The problem at this site was one of mixed character. Two helices offered a nonpolar patch of leucine, alanine and aromatic side chains, but arginines and acidic residues stood around it, and a polar loop ran along one edge. A binder had to cover the greasy part snugly without leaving a charge unpaired or crowding the rim.

The target was the RNase III domain-containing protein from Aspergillus, and the binder was a nanobody. Both the structures and the binding outcomes described here came from a prediction model; no assay was run. Residues are numbered sequentially along each chain, not by an antibody scheme.

Target: MTAHDNPAQYVENYIGYTFKDHAILEEAVNQFNNRRLGFLGDKIVGLLLLDAWYRTNDTCEHGSNTLQHYGSNREMANEARMAKFDQFIEPDRIFHRPWSRQYTHDLATEVEAIVGAVWVDSGRNWEVTGNCYARIRDHLAT

Starting nanobody: QVQLQESGGGLVQAGGSLRLSCAASGSISGGAPMGWYRQAPGKQREFVAISVFVITSYAGSVKGRFTISRDNAKNTVYLQMNSLEPEDTAVYYCNVKQGSKNYWGQGTQVTVSA

Modelled complex:
């Protein structure tokens, strides 16, 4: 099954989560309507990263570098490309320029919005949301 | 109740490589801290590397030479040790933190000859 056949099911299979309200997933993958979910998801991703960092007992410098690297638009866009979520970005934008600022921003926002959508739909379930982010991050379930 | 079994230790020449494995039995959450510590004769046990969720961290002395990884499906954590030095000689212990409890393996000996 490809994203073209059933985009919602493709995302659900990839992140290991079946949405109760499919309308929120449709919102998350809509680059023109996902900014609020992306804004929420950005903070959820940051918290997931810092919670894990805290348990490493490493320095605040390590924690700051972790947020800067994995919370960056560049890294999240790379994760989106590996997940083939770029298939949801409008074709008539500058898609195939993976280093453009706008394209990178749209891809990063999509990752954040999907995480935000899982957070809302799951009833703010920490473990479920974390697993979904982990699958996007490294293609292996935590 | 978690039981840990390390493997992969041995004798190796300086500059060589070894890969340690630690298999955990029992129920472990996928993001639980799993890591490696080592103890050389006459010294205190020291931190080597830890994997928590999607984050890793390393002791300064091994950074760039050692890589921790995990396979949550097998409840297993690995330590790839490259560019080994005689100072890396120690018993290596696997550790899992679950809740407030620390679980330790019996250890596996790593000896690096000059």
């Amino acid at each position: 099954m490809t994203a073209h056949d059933n985009p919602a099911q493709y995302v659900e299979n990839y992140i290991g989560y079946t949405f109760k309200d499919h309308a929120i997933l449709e919102e998350a993958v809509n680059q023109f309507n996902n900014r609020r979910l992306g804004f929420l998801g950005d903070k959820i991703v940051g918290l997931l990263l810092l919670d894990a960092w805290y348990r490493t007992n490493d320095t605040c410098e390590h924690g700051s570098n972790t947020l800067q690297h994995y919370g960056s638009n560049r890294e999240m866009a790379n994760e989106a490309r590996m997940a083939k979520f770029d298939q949801f970005i409008e074709p008539d934008r500058i898609f195939h320029r993976p280093w453009s600022r706008q394209y990178t921003h749209d891809l990063a926002t999509e990752v954040e919005a999907i995480v935000g959508a899982v957070w809302v739909d799951s009833g703010r379930n920490w473990e479920v949301t974390g697993n979904c982010y982990a699958r996007i991050r490294d293609h292996l379930a935590t | 109740q978690v039981q840990l079994q390390e493997s992969g230790g041995g004798l190796v020449q300086a500059g060589g490589s070894l890969r340690l494995s630690c298999a955990a039995s029992g129920s472990i959450s996928g993001g639980a801290p799993m890591g490696w510590y080592r103890q050389a004769p006459g010294k205190q046990r020291e931190f080597v590397a830890i994997s928590v969720f999607v984050i890793t961290s390393y002791a300064g002395s091994v950074k760039g030479r050692f890589t921790i990884s995990r396979d949550n499906a097998k409840n297993t954590v690995y330590l790839q040790m490259n560019s080994l030095e005689p100072e890396d000689t120690a018993v290596y212990y696997c550790n899992v933190k679950q809740g407030s409890k620390n679980y330790w393996g019996q250890g596996t000996q790593v000896t690096v000859s000059a």

In the starting design, CDR2 did most of the work. Binder F53 lay over target L48, A52, G130, Y133 and A134, with I50, V52, V54 and I55 around it and S57 hydrogen-bonded to target D58. CDR1 and CDR3 contributed little. "The parent" below means the best design so far, the one each new design was built on.

The first design combined G30->K, F53->L and S100->R. G30 and S100 had no lasting contact with the target, while F53 covered the helical patch just described. With these mutations in place, binding to the target was predicted to be much weaker than for the parent, which was kept. No reliable placement emerged for the new side chains. The two added positive charges may have been unwelcome near a surface that already carried several arginines, but this design could not separate the three changes.

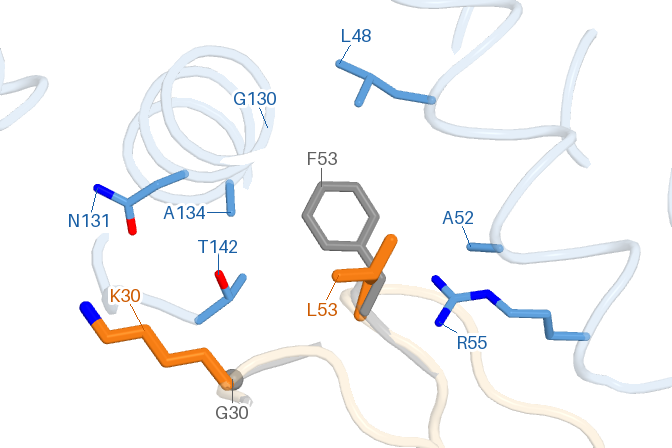
G30->K and F53->L laid onto the parent's pose, with the old side chains in gray, the new ones in orange and target residues, including L48, A52, N131 and A134, in blue. In every panel, a dashed line is a polar contact in that particular model; the discussion ignores those that don't recur across predictions.

The next design changed F53->P alone, at the same central contact with L48, A52, G130, Y133 and A134. Entry for F53->P: relative to the parent, predicted binding deteriorated badly, and the parent stayed. The model gave no dependable contacts for P53. Proline is smaller than phenylalanine and restricts the backbone, and either property could have cost the loop its fit.

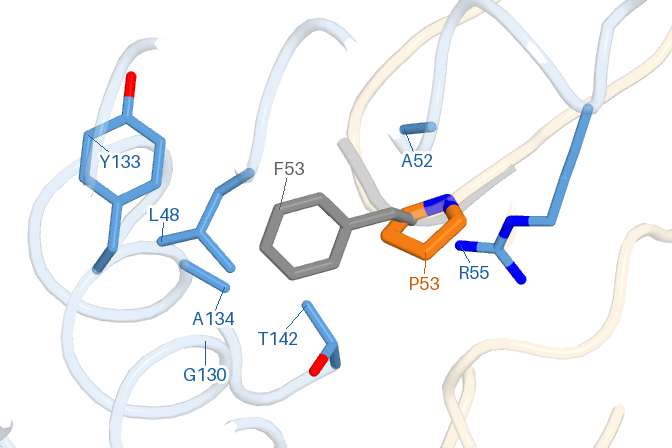
F53->P laid onto the parent's pose, beside target L48, A52, G130, Y133 and A134.

F53->L was then tried by itself. The F53->L variant, set against the parent, was predicted to be a roughly equivalent binder of the target, and it was not carried forward. L53 still covered target L48, A52, Y133 and A134, though V54 gave up its backbone hydrogen bond to R137. Leucine probably preserved enough nonpolar surface to stand in for the ring. The first design's loss therefore came from K30, R100 or the combination, not from L53 alone.

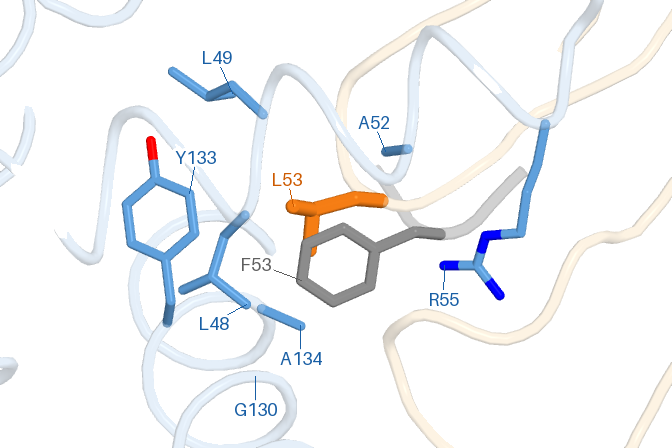
F53->L beside target L48, L49, A52, Y133 and A134.

I50->R came next. I50 sat against target T56 at the edge of the patch. In the I50->R variant, recognition of the target was predicted to be far poorer than in the parent, so the parent remained. R50 could not be placed with any confidence. A long, charged side chain was probably a poor substitute for a compact nonpolar one here.

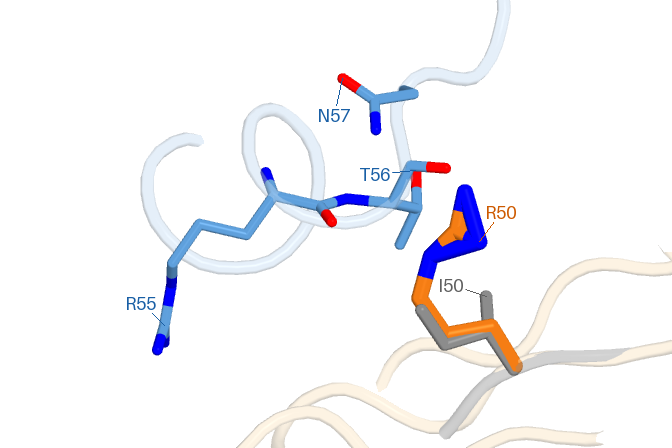
I50->R laid onto the parent's pose, near target R55, T56 and N57.

G30->N put a polar side chain at a CDR1 position that had no settled contact. The mutation appeared roughly inconsequential for predicted binding, and the parent was kept. N30 did form a hydrogen bond to target N131. Such a bond may gain little when both partners could otherwise bond to water.

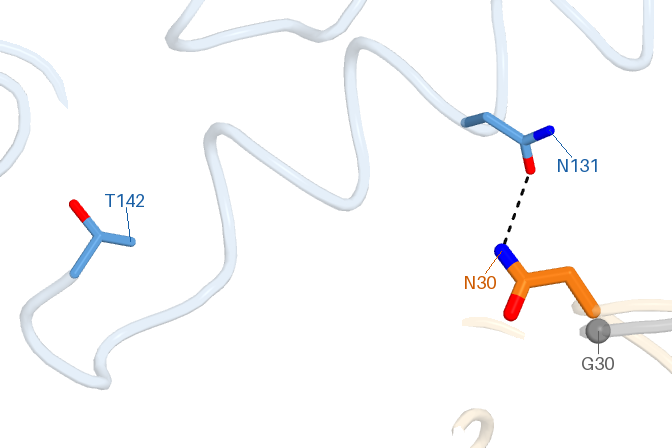
G30->N beside target N131 and T142.

The following design carried G31->A, V52->T and N102->Q. G31 had only grazed target R55, V52 rested on A52, R55 and T56, and N102 had no lasting contact. With the three mutations in place, binding was predicted to be much weaker than for the parent, which stayed. No trustworthy contacts could be read for the new residues. V52->T replaced a nonpolar group with a hydroxyl in a largely nonpolar spot, which may have hurt, but the mutations were not tested apart.

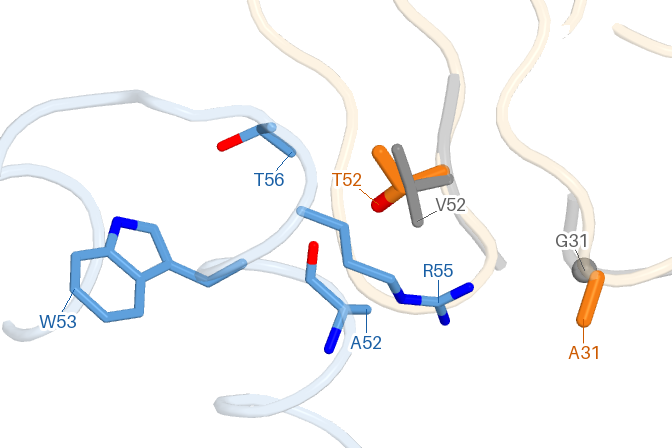
G31->A and V52->T laid onto the parent's pose, near target A52, W53, R55 and T56.

G31->E, P33->E and I55->Y were combined next. G31 and P33 both lay at the margin of target R55, and I55 sat against A52 and T66. Entry for this set: relative to the parent, predicted binding deteriorated, and the parent was retained. The new residues had no clear positions. Acidic side chains near an arginine might have been expected to help, yet no such gain showed, and the contacts do not say why.

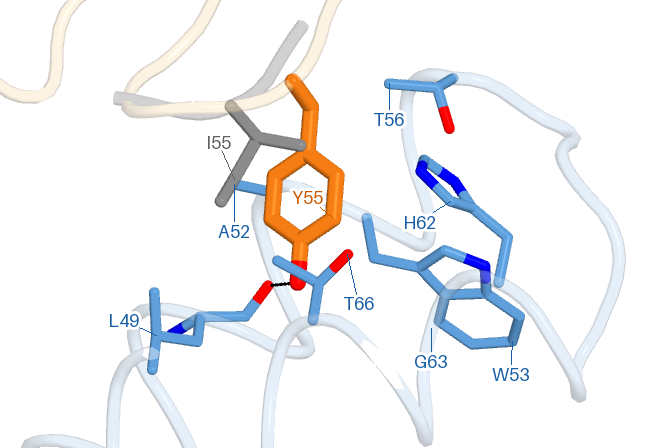
I55->Y near target L49, A52, W53, H62 and T66.

I55->Y was then made alone, replacing the same contacts with target A52 and T66. The I55->Y variant, set against the parent, was predicted to be a much weaker binder of the target, and the parent stood. Y55 found no reliable position. Tyrosine is bulkier than isoleucine and carries a polar hydroxyl, so it was probably too large or too polar for this place. This mutation was enough by itself to spoil the predicted interface.

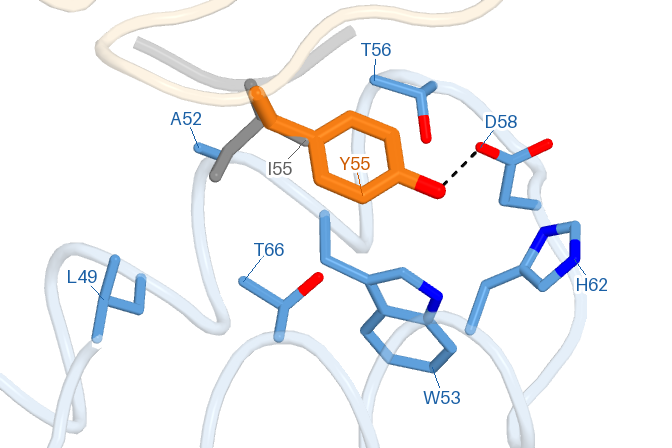
I55->Y as a single mutation, near target L49, A52, W53, H62 and T66.

Another design paired G30->N with V52->I. G30 had no steady partner, and V52 touched target A52, R55 and T56. In this variant, recognition of the target was predicted to be far poorer than in the parent, which was kept. Neither new side chain was placed dependably. Since G30->N alone had made little difference, suspicion falls on V52->I, whose extra carbon may have been too much for a close contact, or on the pairing.

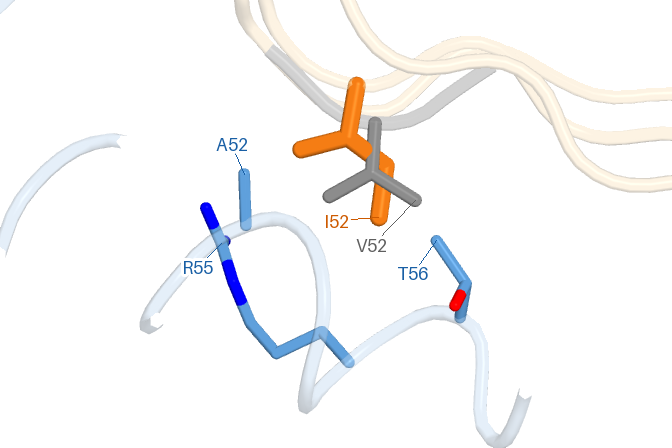
V52->I near target A52, R55 and T56.

G31->E returned, this time with V54->I. G31 only skimmed target R55, while V54 touched A134 and R137 and made a backbone hydrogen bond to R137. Together the mutations appeared strongly detrimental to predicted binding, and the parent remained. The model offered no firm contacts for E31 or I54. Valine to isoleucine is a modest change, and nothing in the contacts shows which mutation mattered.

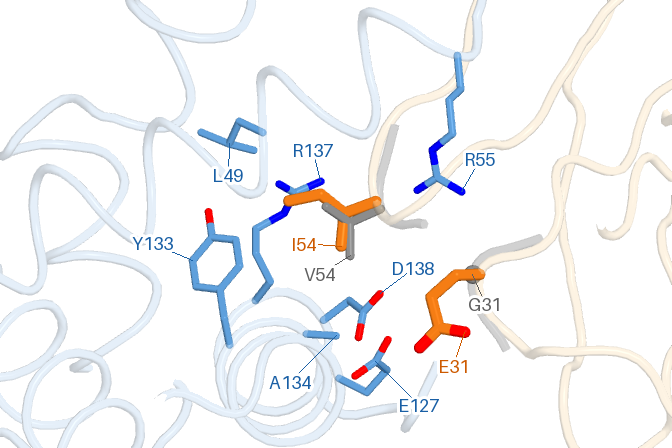
G31->E and V54->I laid onto the parent's pose, near target R55, E127, A134 and R137.

The next design rebuilt CDR1 with G30->W, G31->I and P33->A. Before the change, G30 had no lasting contact, and G31 and P33 were only marginally near target R55. With these mutations in place, binding was predicted to be stronger than for the parent, and this design became the new parent. The nanobody shifted on the target. W30 covered L48, G130, N131 and A134 and hydrogen-bonded to the backbone of E127; I31 made a backbone hydrogen bond to R55. A large aromatic group probably supplied nonpolar cover that glycine could not, though the three mutations were not separated.

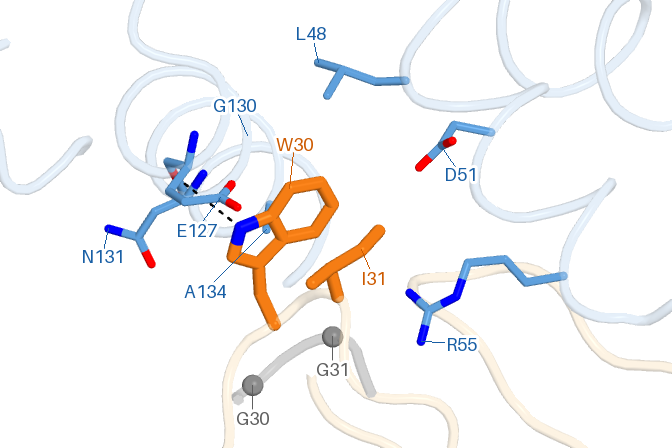
G30->W and G31->I beside target L48, R55, E127, G130, N131 and A134.

W30->I was then combined with I50->F. W30 held the contacts just described, and I50 sat against target T56. Entry for the pair: relative to the parent, predicted binding deteriorated badly, and the parent was kept. Neither I30 nor F50 had a trustworthy position. Isoleucine lacks tryptophan's broad ring and its hydrogen-bonding group, which may account for part of the loss, but F50 could equally have contributed.

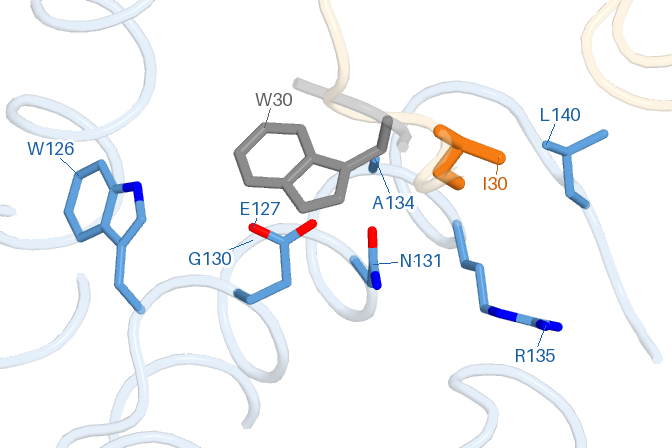
W30->I near target E127, G130, N131, A134 and R135.

I50->S, T56->M and S57->K changed the other end of CDR2. I50 touched target T56, binder T56 made a backbone hydrogen bond to H62, and S57 hydrogen-bonded to D58. This variant, set against the parent, was predicted to be a much weaker binder of the target, and the parent stayed. No dependable contacts appeared for the replacements. I50->S removed nonpolar bulk, a plausible cost, although the design cannot isolate it.

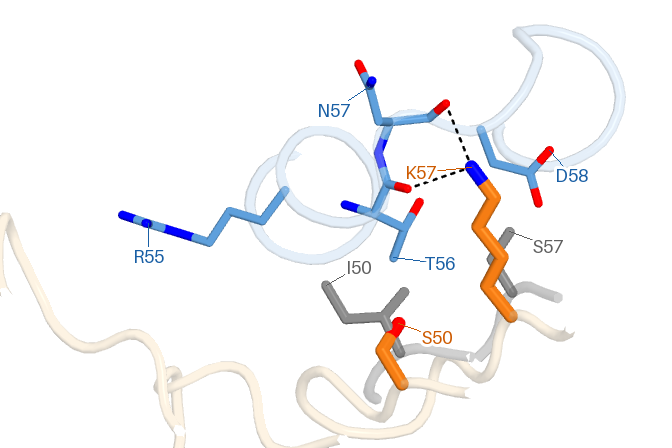
I50->S and S57->K near target R55, T56, N57 and D58.

F53->L was tried again, now with W30 present. F53 lay against target L49, A52, Y133, A134 and R137. In the F53->L variant, recognition of the target was predicted to be improved over the parent, and the mutation was carried forward. L53 touched L48, L49, A52, Y133 and A134, W30 gained contact with D138, and I55 reached L49. The same swap had been neutral before CDR1 changed, so the smaller side chain perhaps sat better once tryptophan was alongside.

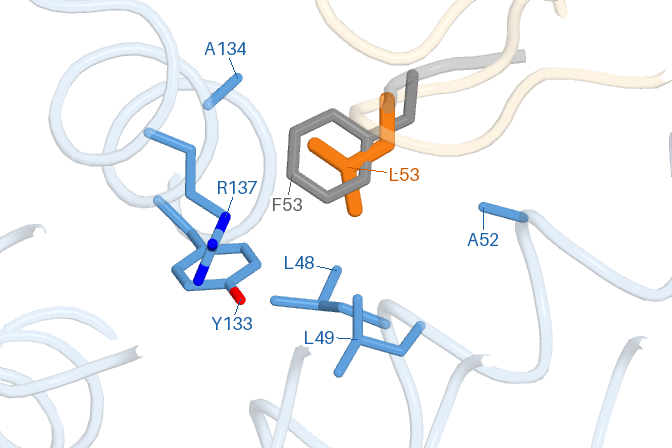
F53->L beside target L48, L49, A52, Y133, A134 and R137.

A32->P, I55->S and S57->Q followed. A32 was only peripheral to target R55, I55 covered L49, A52, W53 and T66, and S57 hydrogen-bonded to D58. The set appeared strongly detrimental to predicted binding, and the parent was kept. The replacements could not be located reliably. I55->S exchanged a nonpolar side chain for a small polar one against a mostly nonpolar surface, a likely contributor, but the three came together.

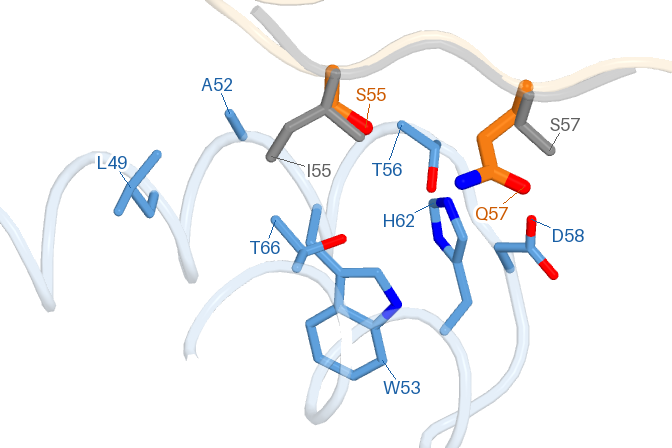
I55->S and S57->Q laid onto the parent's pose, near target L49, A52, W53, D58 and T66.

V54->L was paired with S57->N. V54 touched target Y70 and R137, and S57 hydrogen-bonded to D58. With both in place, binding was predicted to be stronger than for the parent, and the pair was carried forward. L54 kept contact with R137, while N57 hydrogen-bonded to the backbone of target T56 and lay against T56 and D58. Asparagine's longer polar side chain may have suited this polar edge, but the share due to each mutation is unknown.

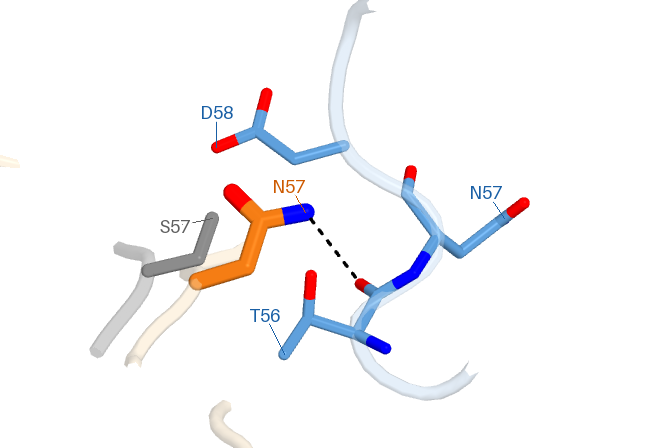
S57->N beside target T56, N57 and D58.

S29->D and A32->R were made on that parent. S29 hydrogen-bonded to target E127 and N131, and A32 was only peripheral to R55. Entry for the pair: relative to the parent, predicted binding deteriorated badly, and neither mutation was kept. R32 formed a salt bridge with E127, but D29 brought a like charge close to that same residue, and W30 lost its backbone hydrogen bond to N131. Repulsion at E127 probably outweighed the new pairing.

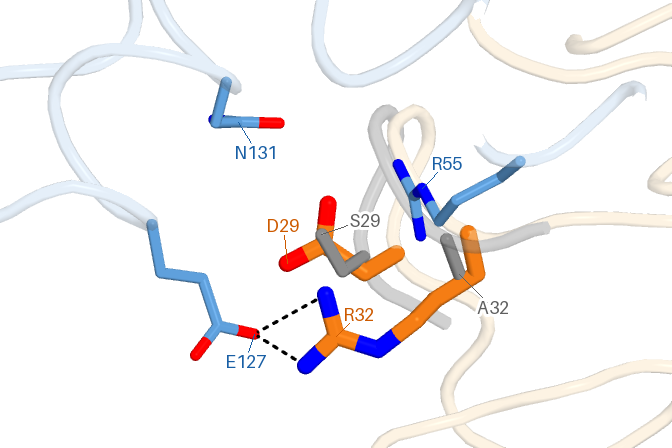
S29->D and A32->R near target R55, E127 and N131.

The best design overall was thus the one that added V54->L and S57->N, and its predicted binding was far stronger than that of the starting nanobody.

Final nanobody: QVQLQESGGGLVQAGGSLRLSCAASGSISWIAAMGWYRQAPGKQREFVAISVLLITNYAGSVKGRFTISRDNAKNTVYLQMNSLEPEDTAVYYCNVKQGSKNYWGQGTQVTVSA

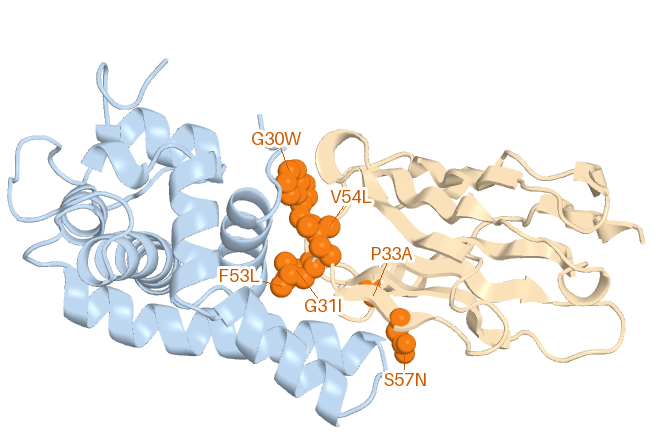
The whole final complex, with the target in pale blue, the binder in pale orange and the side chains that differ from the start as orange spheres.

For this target, the predictions favored a nonpolar CDR2 core supported by CDR1. At position 53, leucine was at least as good as phenylalanine, and better once W30 was present; proline was poor. Position 55 favored isoleucine: tyrosine failed alone, and serine failed in company. At 50, isoleucine against target T56 was the safe choice; arginine failed alone, while phenylalanine and serine failed only in combinations. Valine at 52 also looked worth keeping, since designs with threonine or isoleucine there did badly, though always with other changes.

Around that core, the predictions favored tryptophan at 30, over the helix that includes G130 and A134, with isoleucine at 31, though the two arrived together. Position 57 seemed to want a short polar side chain facing target T56 and D58; asparagine came in with L54, so the credit is shared. Serine at 29 suited E127 and N131, and an acid there is best avoided beside E127. More broadly, the predictions disfavored putting charge or extra bulk into the close nonpolar contacts, and a new hydrogen bond or salt bridge at the rim did not ensure a gain.